Mutations in a minibinder against a bacterial sigma-70 family RNA polymerase sigma factor

Target, the sigma factor (possibly a single domain of it): MNKGLDKYLEEIGKAKLLTIDEELELVKAVQQKGTDCDEMKQLEKASARFVVSVANQYKDKGLTLMELVDAGMVGLRRAAMKYDLKTDFKFIAYAVWWIRQAIIQAIEEKK

Starting binder, 65 residues: NNEEILKEMEKSIKKIEKIPDEEEMKKEFMKFATKHFDGGDEEELYFFSLFIKLFDKVVERRKKQ

The two are predicted to dock like this:
Amino acid sequence: MNKGLDKYLEEIGKAKLLTIDEELELVKAVQQKGTDCDEMKQLEKASARFVVSVANQYKDKGLTLMELVDAGMVGLRRAAMKYDLKTDFKFIAYAVWWIRQAIIQAIEEKK
Amino acid sequence: NNEEILKEMEKSIKKIEKIPDEEEMKKEFMKFATKHFDGGDEEELYFFSLFIKLFDKVVERRKKQ
């Protein structure tokens, strides 16, 4: 019985998709305020479906789905702080690299 | 169209397999993602997940030599 996970998945399914401009404004704010701000929470909520999608590919490797998602969110926060606002790459395209790397690292650290 | 995305995905992965430098591999990954993945609707999430899976297989093959 995974009521916490089910509630989480329900909530992220409701999340509004951001335009590219809305996404950039959140990233700008995170870079100015640090990751402990409302803008980071909004970015995490909007990106959660991507993070879950990536995390799900690493299921059955020793971590629960929520542990993988938590690791992916660490990667998302790192991406937000490091993203070059003047790049031609979309934030989410850049972020998925960091999400993947953080998940892989968490799996390897468990061993 | 889905067939076109799959063909482009295949081309991108084959190009990535041939790139020896990790930073250049990362750039090719991000080019494909930037071109084909916008808002994360269900169809885009499916293709994005598939692209990541294929990319990870390339990375794993390189580690195992």

All structures and effects were computed by comparing predicted complexes, and none was measured.

1. Binder threonine 34 was changed to tyrosine and phenylalanine 55 to aspartate. By the model's reckoning, this mutant bound more weakly than the starting design, which remained the working design. Thr34, in the binder's second helix, had lain against target Phe89 and hydrogen-bonded with Lys90. Phe55, in the third helix, had rested on target Trp97 and Arg100. The mutant could not be placed reliably, and either added bulk at 34 or loss of the ring at 55 may have been responsible.

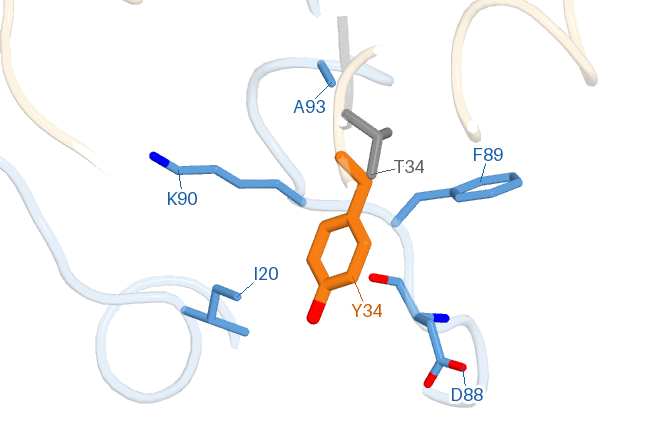
Threonine 34 to tyrosine near target Phe89, Lys90 and Ala93, with the old side chain gray, the new one orange and target residues blue. Dashes in these pictures mark polar contacts in a single prediction; some don't hold up in repeat predictions, and the text doesn't count them.

2. Lysine 26 was changed to phenylalanine and glutamate 42 to lysine. Modelled with the target, the mutant seemed a weaker binder and was dropped. Lys26, in the second helix, had packed against target Trp97, while Glu42, in the third, had only grazed target Arg49. No dependable complex emerged, leaving open whether a rigid ring fitted poorly at 26 or the new positive charge was repelled.

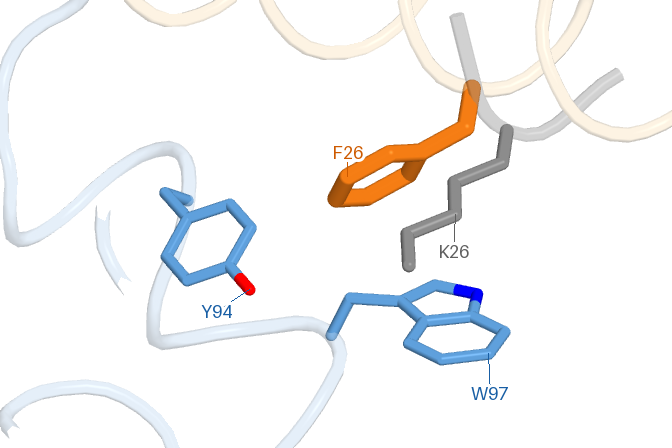
Lysine 26 to phenylalanine, with target Tyr94 and Trp97.

3. Lysine 31 to glutamate and aspartate 38 to asparagine together left predicted binding essentially unchanged, and neither was kept. Glu31, in the second helix, lay closer against target Phe89 than lysine had. In the following loop, Asn38 replaced a salt bridge to target Lys90 with a hydrogen bond, suggesting that the charge was dispensable.

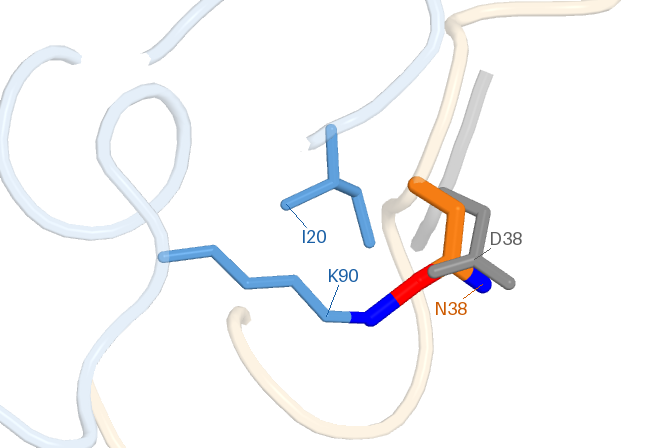
Aspartate 38 to asparagine, with target Ile20 and Lys90.

4. With phenylalanine 55 changed to tyrosine, estimated affinity was close to that of the working design, so phenylalanine stayed. Both rings packed against target Trp97 and Arg100, and the added hydroxyl found no apparent partner.

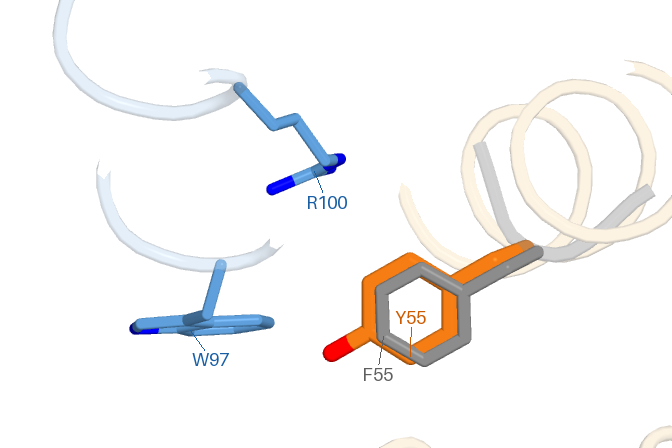
Phenylalanine 55 to tyrosine, with target Trp97 and Arg100.

5. Leucine 45 to phenylalanine and phenylalanine 48 to valine, both in the third helix, gave what the model judged an equally good binder, which was not adopted. Phe45 kept leucine's contacts with target Arg49 and Phe50 and met Ser53 through a backbone hydrogen bond. The short Val48 lost steady contact with target Phe50 and Val96, and binder Gly40 and Ser49 lost backbone hydrogen bonds. These losses did not account for the neutral result.

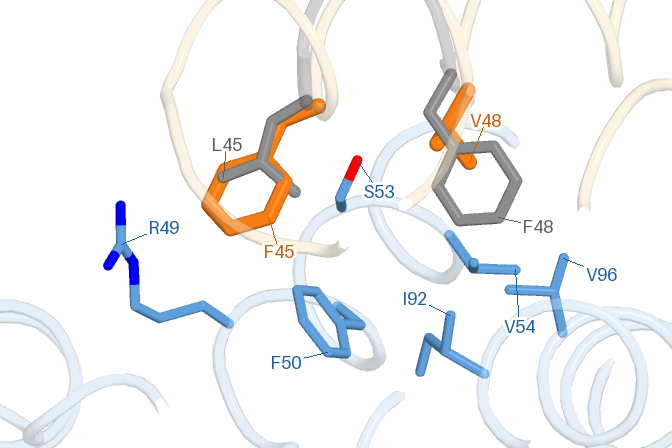
Leucine 45 to phenylalanine and phenylalanine 48 to valine, with target Arg49, Phe50, Ser53 and Val96.

6. Glutamate 42 was changed to aspartate and leucine 45 to arginine. In the modelled complex the mutant seemed no different as a binder, and it was set aside. Asp42 made no lasting target contact. Arg45 gave up leucine's packing on target Phe50 and Ser53 and lay against the like-charged Arg49. The contacts did not explain why this was tolerated.

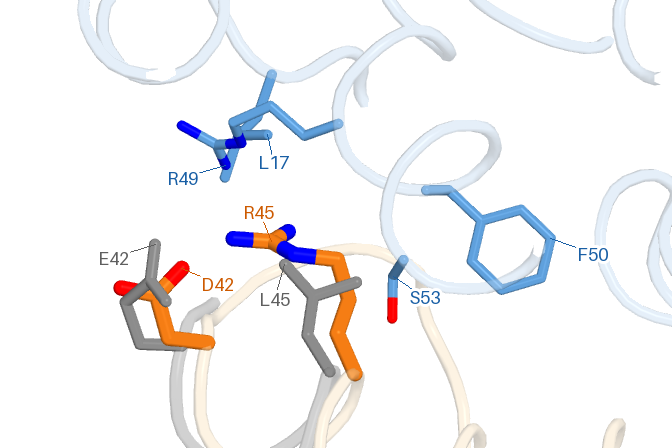
Leucine 45 to arginine and glutamate 42 to aspartate, with target Arg49, Phe50 and Ser53.

7. Alanine 33 to glutamate, combined with glutamate 42 to aspartate, showed no clear change in predicted binding and was not retained. Glu33, in the second helix, touched target Ala93 as alanine had. Asp42 formed a salt bridge with target Arg49, and binder Met30 reached target Ala93 and Trp97. Exposed salt bridges compete with water, which may have limited the benefit.

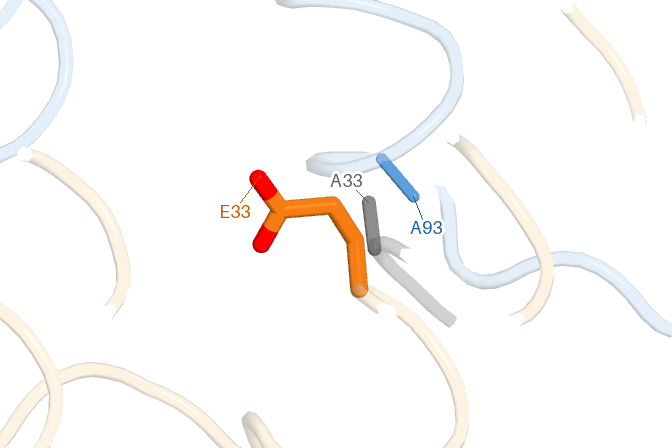
Alanine 33 to glutamate, with target Ala93.

8. With phenylalanine 48 changed to leucine, estimated affinity rose, and the mutant became the working design. Leucine kept the contacts with target Phe50 and Val96, perhaps fitting this nonpolar patch more easily than a ring while reaching further than valine. The second helix also resettled: binder Thr34 met target Ala93 but lost its hydrogen bond to the Lys90 backbone, while Met30 and Ala33 slipped off target Phe89 and Ala93, respectively.

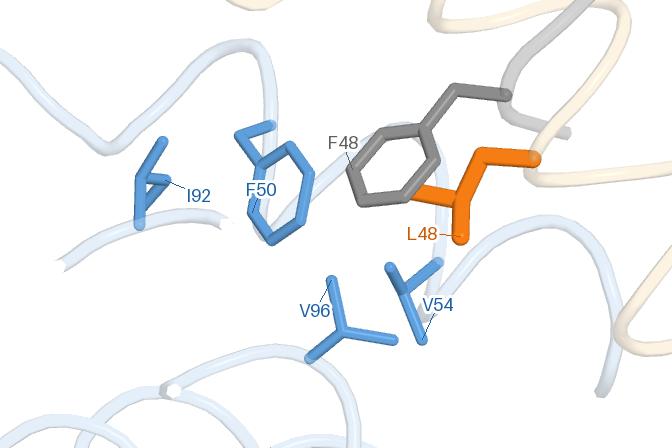
Phenylalanine 48 to leucine, with target Phe50, Val54, Ile92 and Val96.

9. Aspartate 38 to methionine was computed to bind about as well as the working design and was not kept. Methionine still lay along target Lys90, without aspartate's backbone hydrogen bond. The second-helix contacts lost in mutant 8 returned, but binder Thr34 left target Ala93 and Phe37 left target Phe50, changes that may have cancelled out.

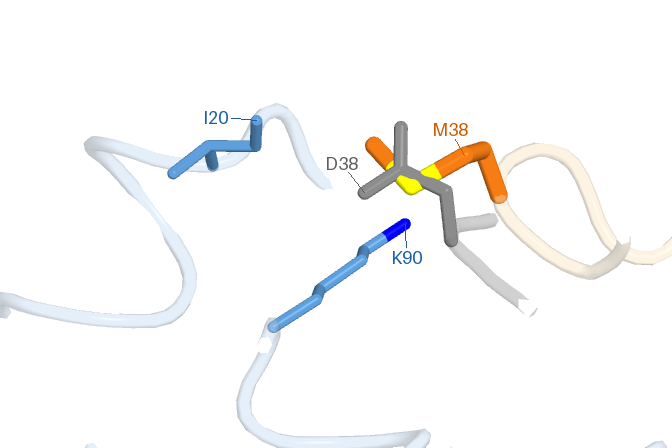
Aspartate 38 to methionine, with target Ile20 and Lys90.

10. Leucine 48 was returned to phenylalanine and phenylalanine 55 changed to alanine. On modelling, the mutant appeared to bind more weakly and was discarded. It had no trustworthy placement, although it differed from the starting design only at 55. This suggested that a methyl group could not replace the ring against target Trp97 and Arg100.

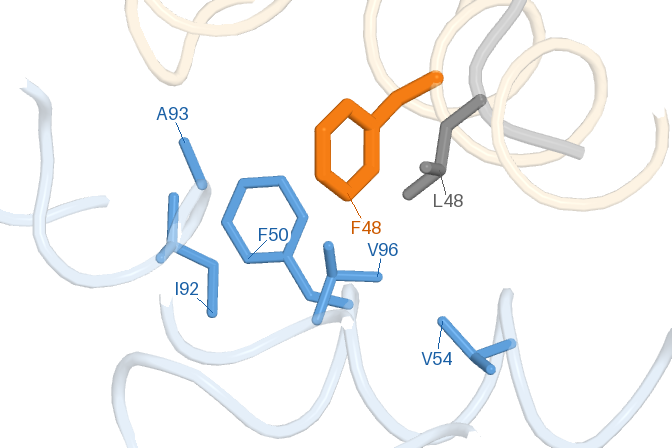
Leucine 48 to phenylalanine, with target Phe50, Val54 and Val96.

11. Threonine 34 to asparagine improved predicted binding and was carried forward. Asn34 kept the packing on target Phe89 and Ala93 and added hydrogen bonding with Lys90, involving the backbone of each residue. Binder Met30 and Ala33 regained target Phe89 and Ala93, respectively. A compact amide, able to donate and accept hydrogen bonds, probably suited the exposed backbone of this target loop.

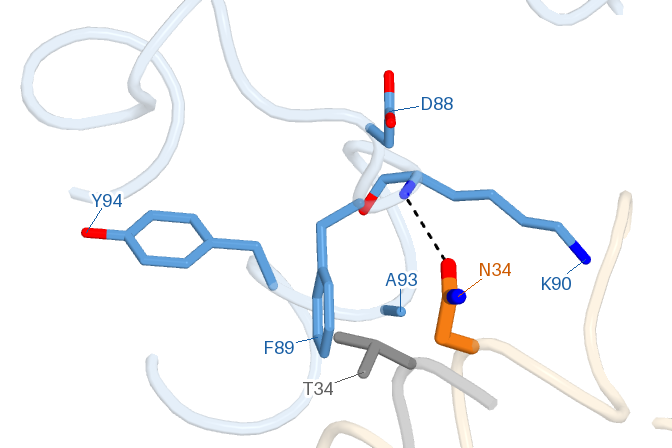
Threonine 34 to asparagine, with target Phe89, Lys90 and Ala93.

12. With lysine 26 changed to tyrosine and leucine 45 to glutamate, estimated affinity fell far below that of the working design, which stood. Tyr26 still touched target Trp97, and Glu45 added a salt bridge with target Arg49 while staying on Phe50. Elsewhere, some packing was gained, but binder Met30 left target Trp97, Asn34 left target Ala93, and Ser49 lost its hydrogen bond to target Gln57. The cause was unresolved, though mutant 2 had also carried a ring at 26.

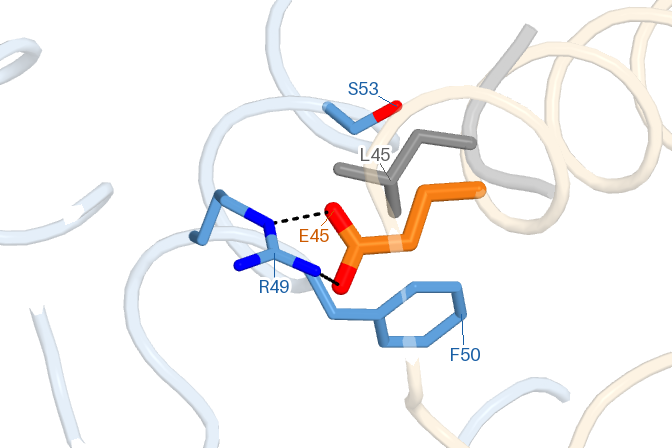
Leucine 45 to glutamate, with target Arg49, Phe50 and Ser53.

13. Serine 49 to threonine and phenylalanine 55 to tyrosine matched the working design by the model's reckoning, and neither was adopted. In the third helix, Thr49 packed against target Ser53 and Gln57 where serine had hydrogen-bonded, so those bonds seemed replaceable. Tyr55 again reproduced phenylalanine's contacts.

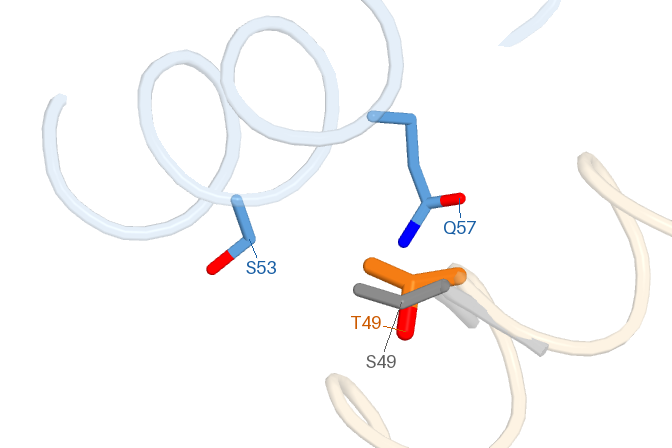
Serine 49 to threonine, with target Ser53 and Gln57.

14. Lysine 35 was changed to proline and phenylalanine 37 to tyrosine. As modelled, the mutant seemed a far weaker binder and was dropped. Lys35 had only brushed target Lys90, and Phe37, in the loop, had lightly touched target Phe50, Lys90 and Ile92. No reliable complex was obtained. Proline may have distorted the second helix beside Asn34, or the new hydroxyl may have suited its largely nonpolar surroundings poorly.

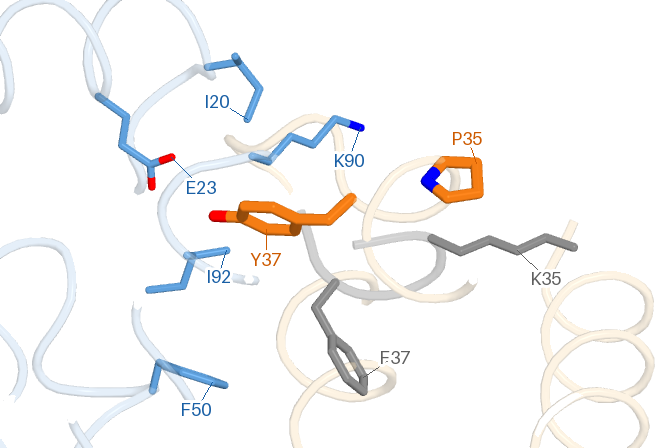
Phenylalanine 37 to tyrosine and lysine 35 to proline, with target Phe50, Lys90 and Ile92.

15. Aspartate 38 to serine and glycine 39 to lysine showed stronger predicted binding, and both entered the working design. Ser38 traded the salt bridge with target Lys90 for simple packing, while Lys39, like glycine, only skimmed target Leu17 and Phe50. Binder Leu48 replaced Ile52 against target Val54, and Met30 left target Trp97. These contacts offered no clear explanation, although the loop's preferred shape may have changed.

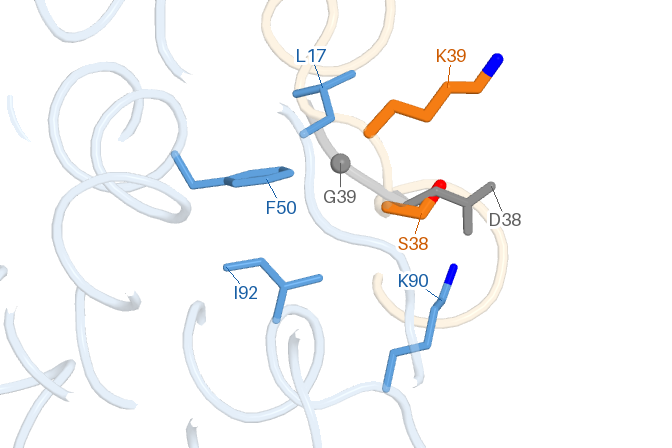
Aspartate 38 to serine and glycine 39 to lysine, with target Leu17, Phe50 and Lys90.

16. With phenylalanine 37 changed to lysine and aspartate 56 to alanine, estimated affinity was much lower, and the mutant was discarded. Phe37 had packed on target Phe50. Asp56, in the third helix, had hydrogen-bonded to target Tyr58 and formed a salt bridge with Arg100. The mutant could not be positioned with confidence. It put a charge at a nonpolar site and removed a polar anchor, either of which could have sufficed.

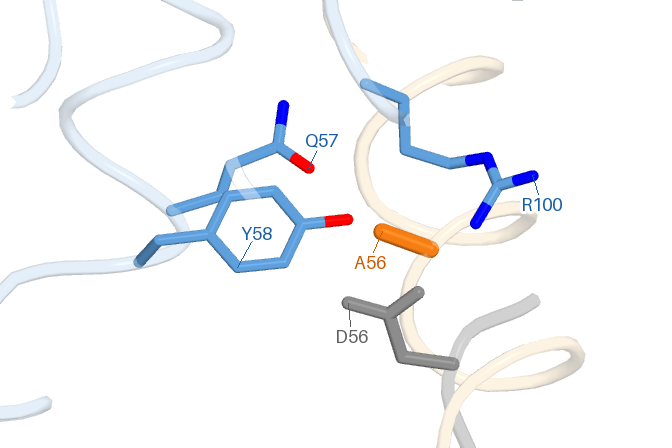
Aspartate 56 to alanine, with target Gln57, Tyr58 and Arg100.

17. Methionine 30 and phenylalanine 37 were both changed to isoleucine. The model rated this a stronger binder, and it became the working design. Ile30 kept target Phe89 and Tyr94 and added Ala93 and Trp97, while Ile37 preserved the packing on target Phe50 and the backbone hydrogen bond to Lys90. Binder Phe29 reached target Arg100 and Ile52 regained Val54, though Ser38, Leu45 and Leu48 lost contacts. Branched isoleucine may have filled the aromatic patch better than methionine, but neither mutation was tested alone.

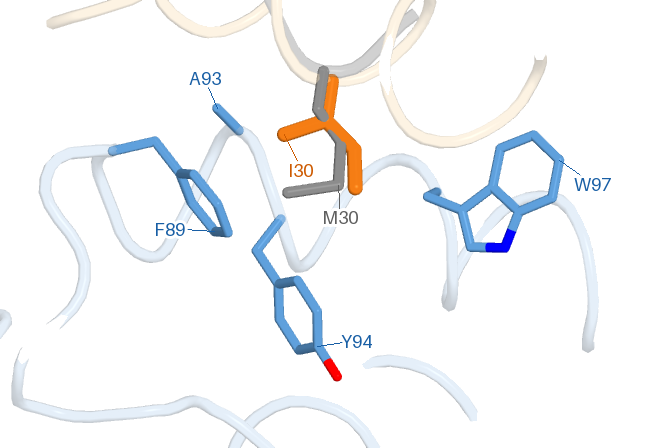
Methionine 30 to isoleucine, with target Phe89, Ala93, Tyr94 and Trp97.

18. Lysine 39 to glutamate, modelled with the target, seemed no different as a binder, so lysine stayed. Glu39 settled against target Leu17, which lysine had only grazed. Charge at this peripheral position apparently mattered little.

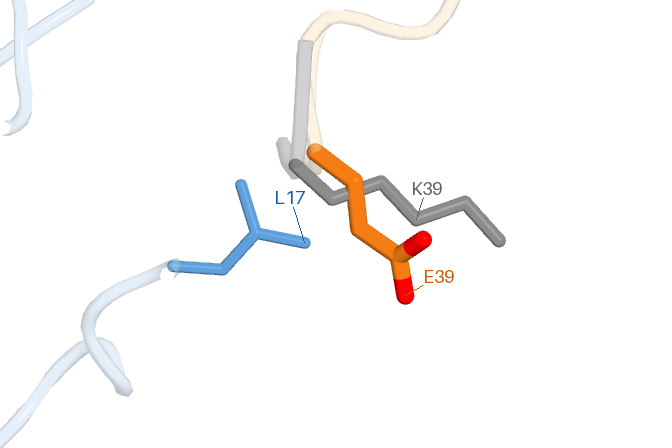
Lysine 39 to glutamate, with target Leu17.

19. Alanine 33 to arginine greatly reduced predicted binding and was not kept. Arg33 touched target Phe89 as well as Ala93, and the binder shifted. Binder Glu42 and Leu45 gained contacts, but Ile30 lost target Phe89 and Tyr94, and Phe29 lost target Arg100. Because glutamate had been tolerated here in mutant 7, arginine's greater length or positive charge probably displaced the helix.

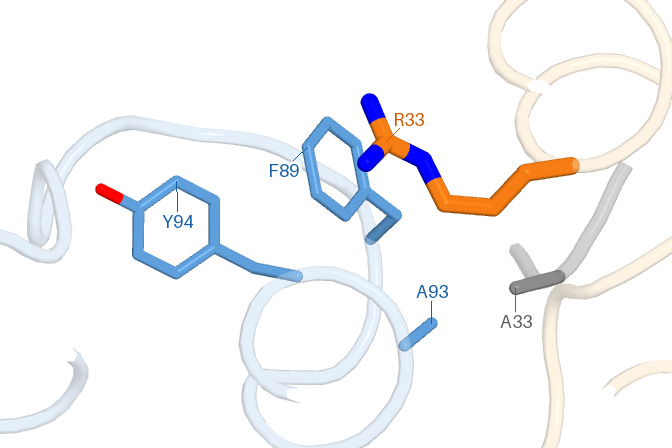
Alanine 33 to arginine, with target Phe89, Ala93 and Tyr94.

The best design was mutant 17, carrying Ile30, Asn34, Ile37, Ser38, Lys39 and Leu48. Its interface was confidently modelled, and its predicted binding was far stronger than that of the starting design.

Final binder: NNEEILKEMEKSIKKIEKIPDEEEMKKEFIKFANKHISKGDEEELYFLSLFIKLFDKVVERRKKQ

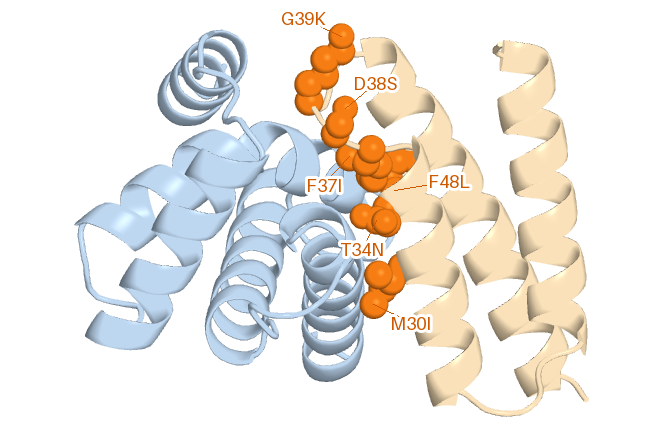
The final complex, with the target pale blue, the binder pale orange and side chains that differ from the start as orange spheres.

Overall, the predictions favored nonpolar packing supported by well-placed polar groups. The binder's second helix covered the target surface from Phe89 to Arg100 with Lys26, Phe29, Ile30 and Ala33, while a compact amide at 34 engaged the target Lys90 backbone. Ile37, Leu45, Leu48 and Ile52 supplied aliphatic side chains for target Phe50, Val54 and Val96, with leucine preferred to phenylalanine at 48. Binder position 55 called for a ring, phenylalanine or tyrosine, against target Trp97 and Arg100, and Asp56 paired with target Tyr58 and Arg100. Binder positions 38, 39 and 49 tolerated substitution, and new salt bridges to target Arg49 brought no evident benefit.

The predictions argued most directly against arginine at binder position 33 and alanine at 55. Rings at 26, tyrosine at 34, proline at 35, tyrosine or lysine at 37, lysine at 42, glutamate at 45, aspartate at 55 and alanine at 56 also warranted caution, although each appeared only alongside another mutation.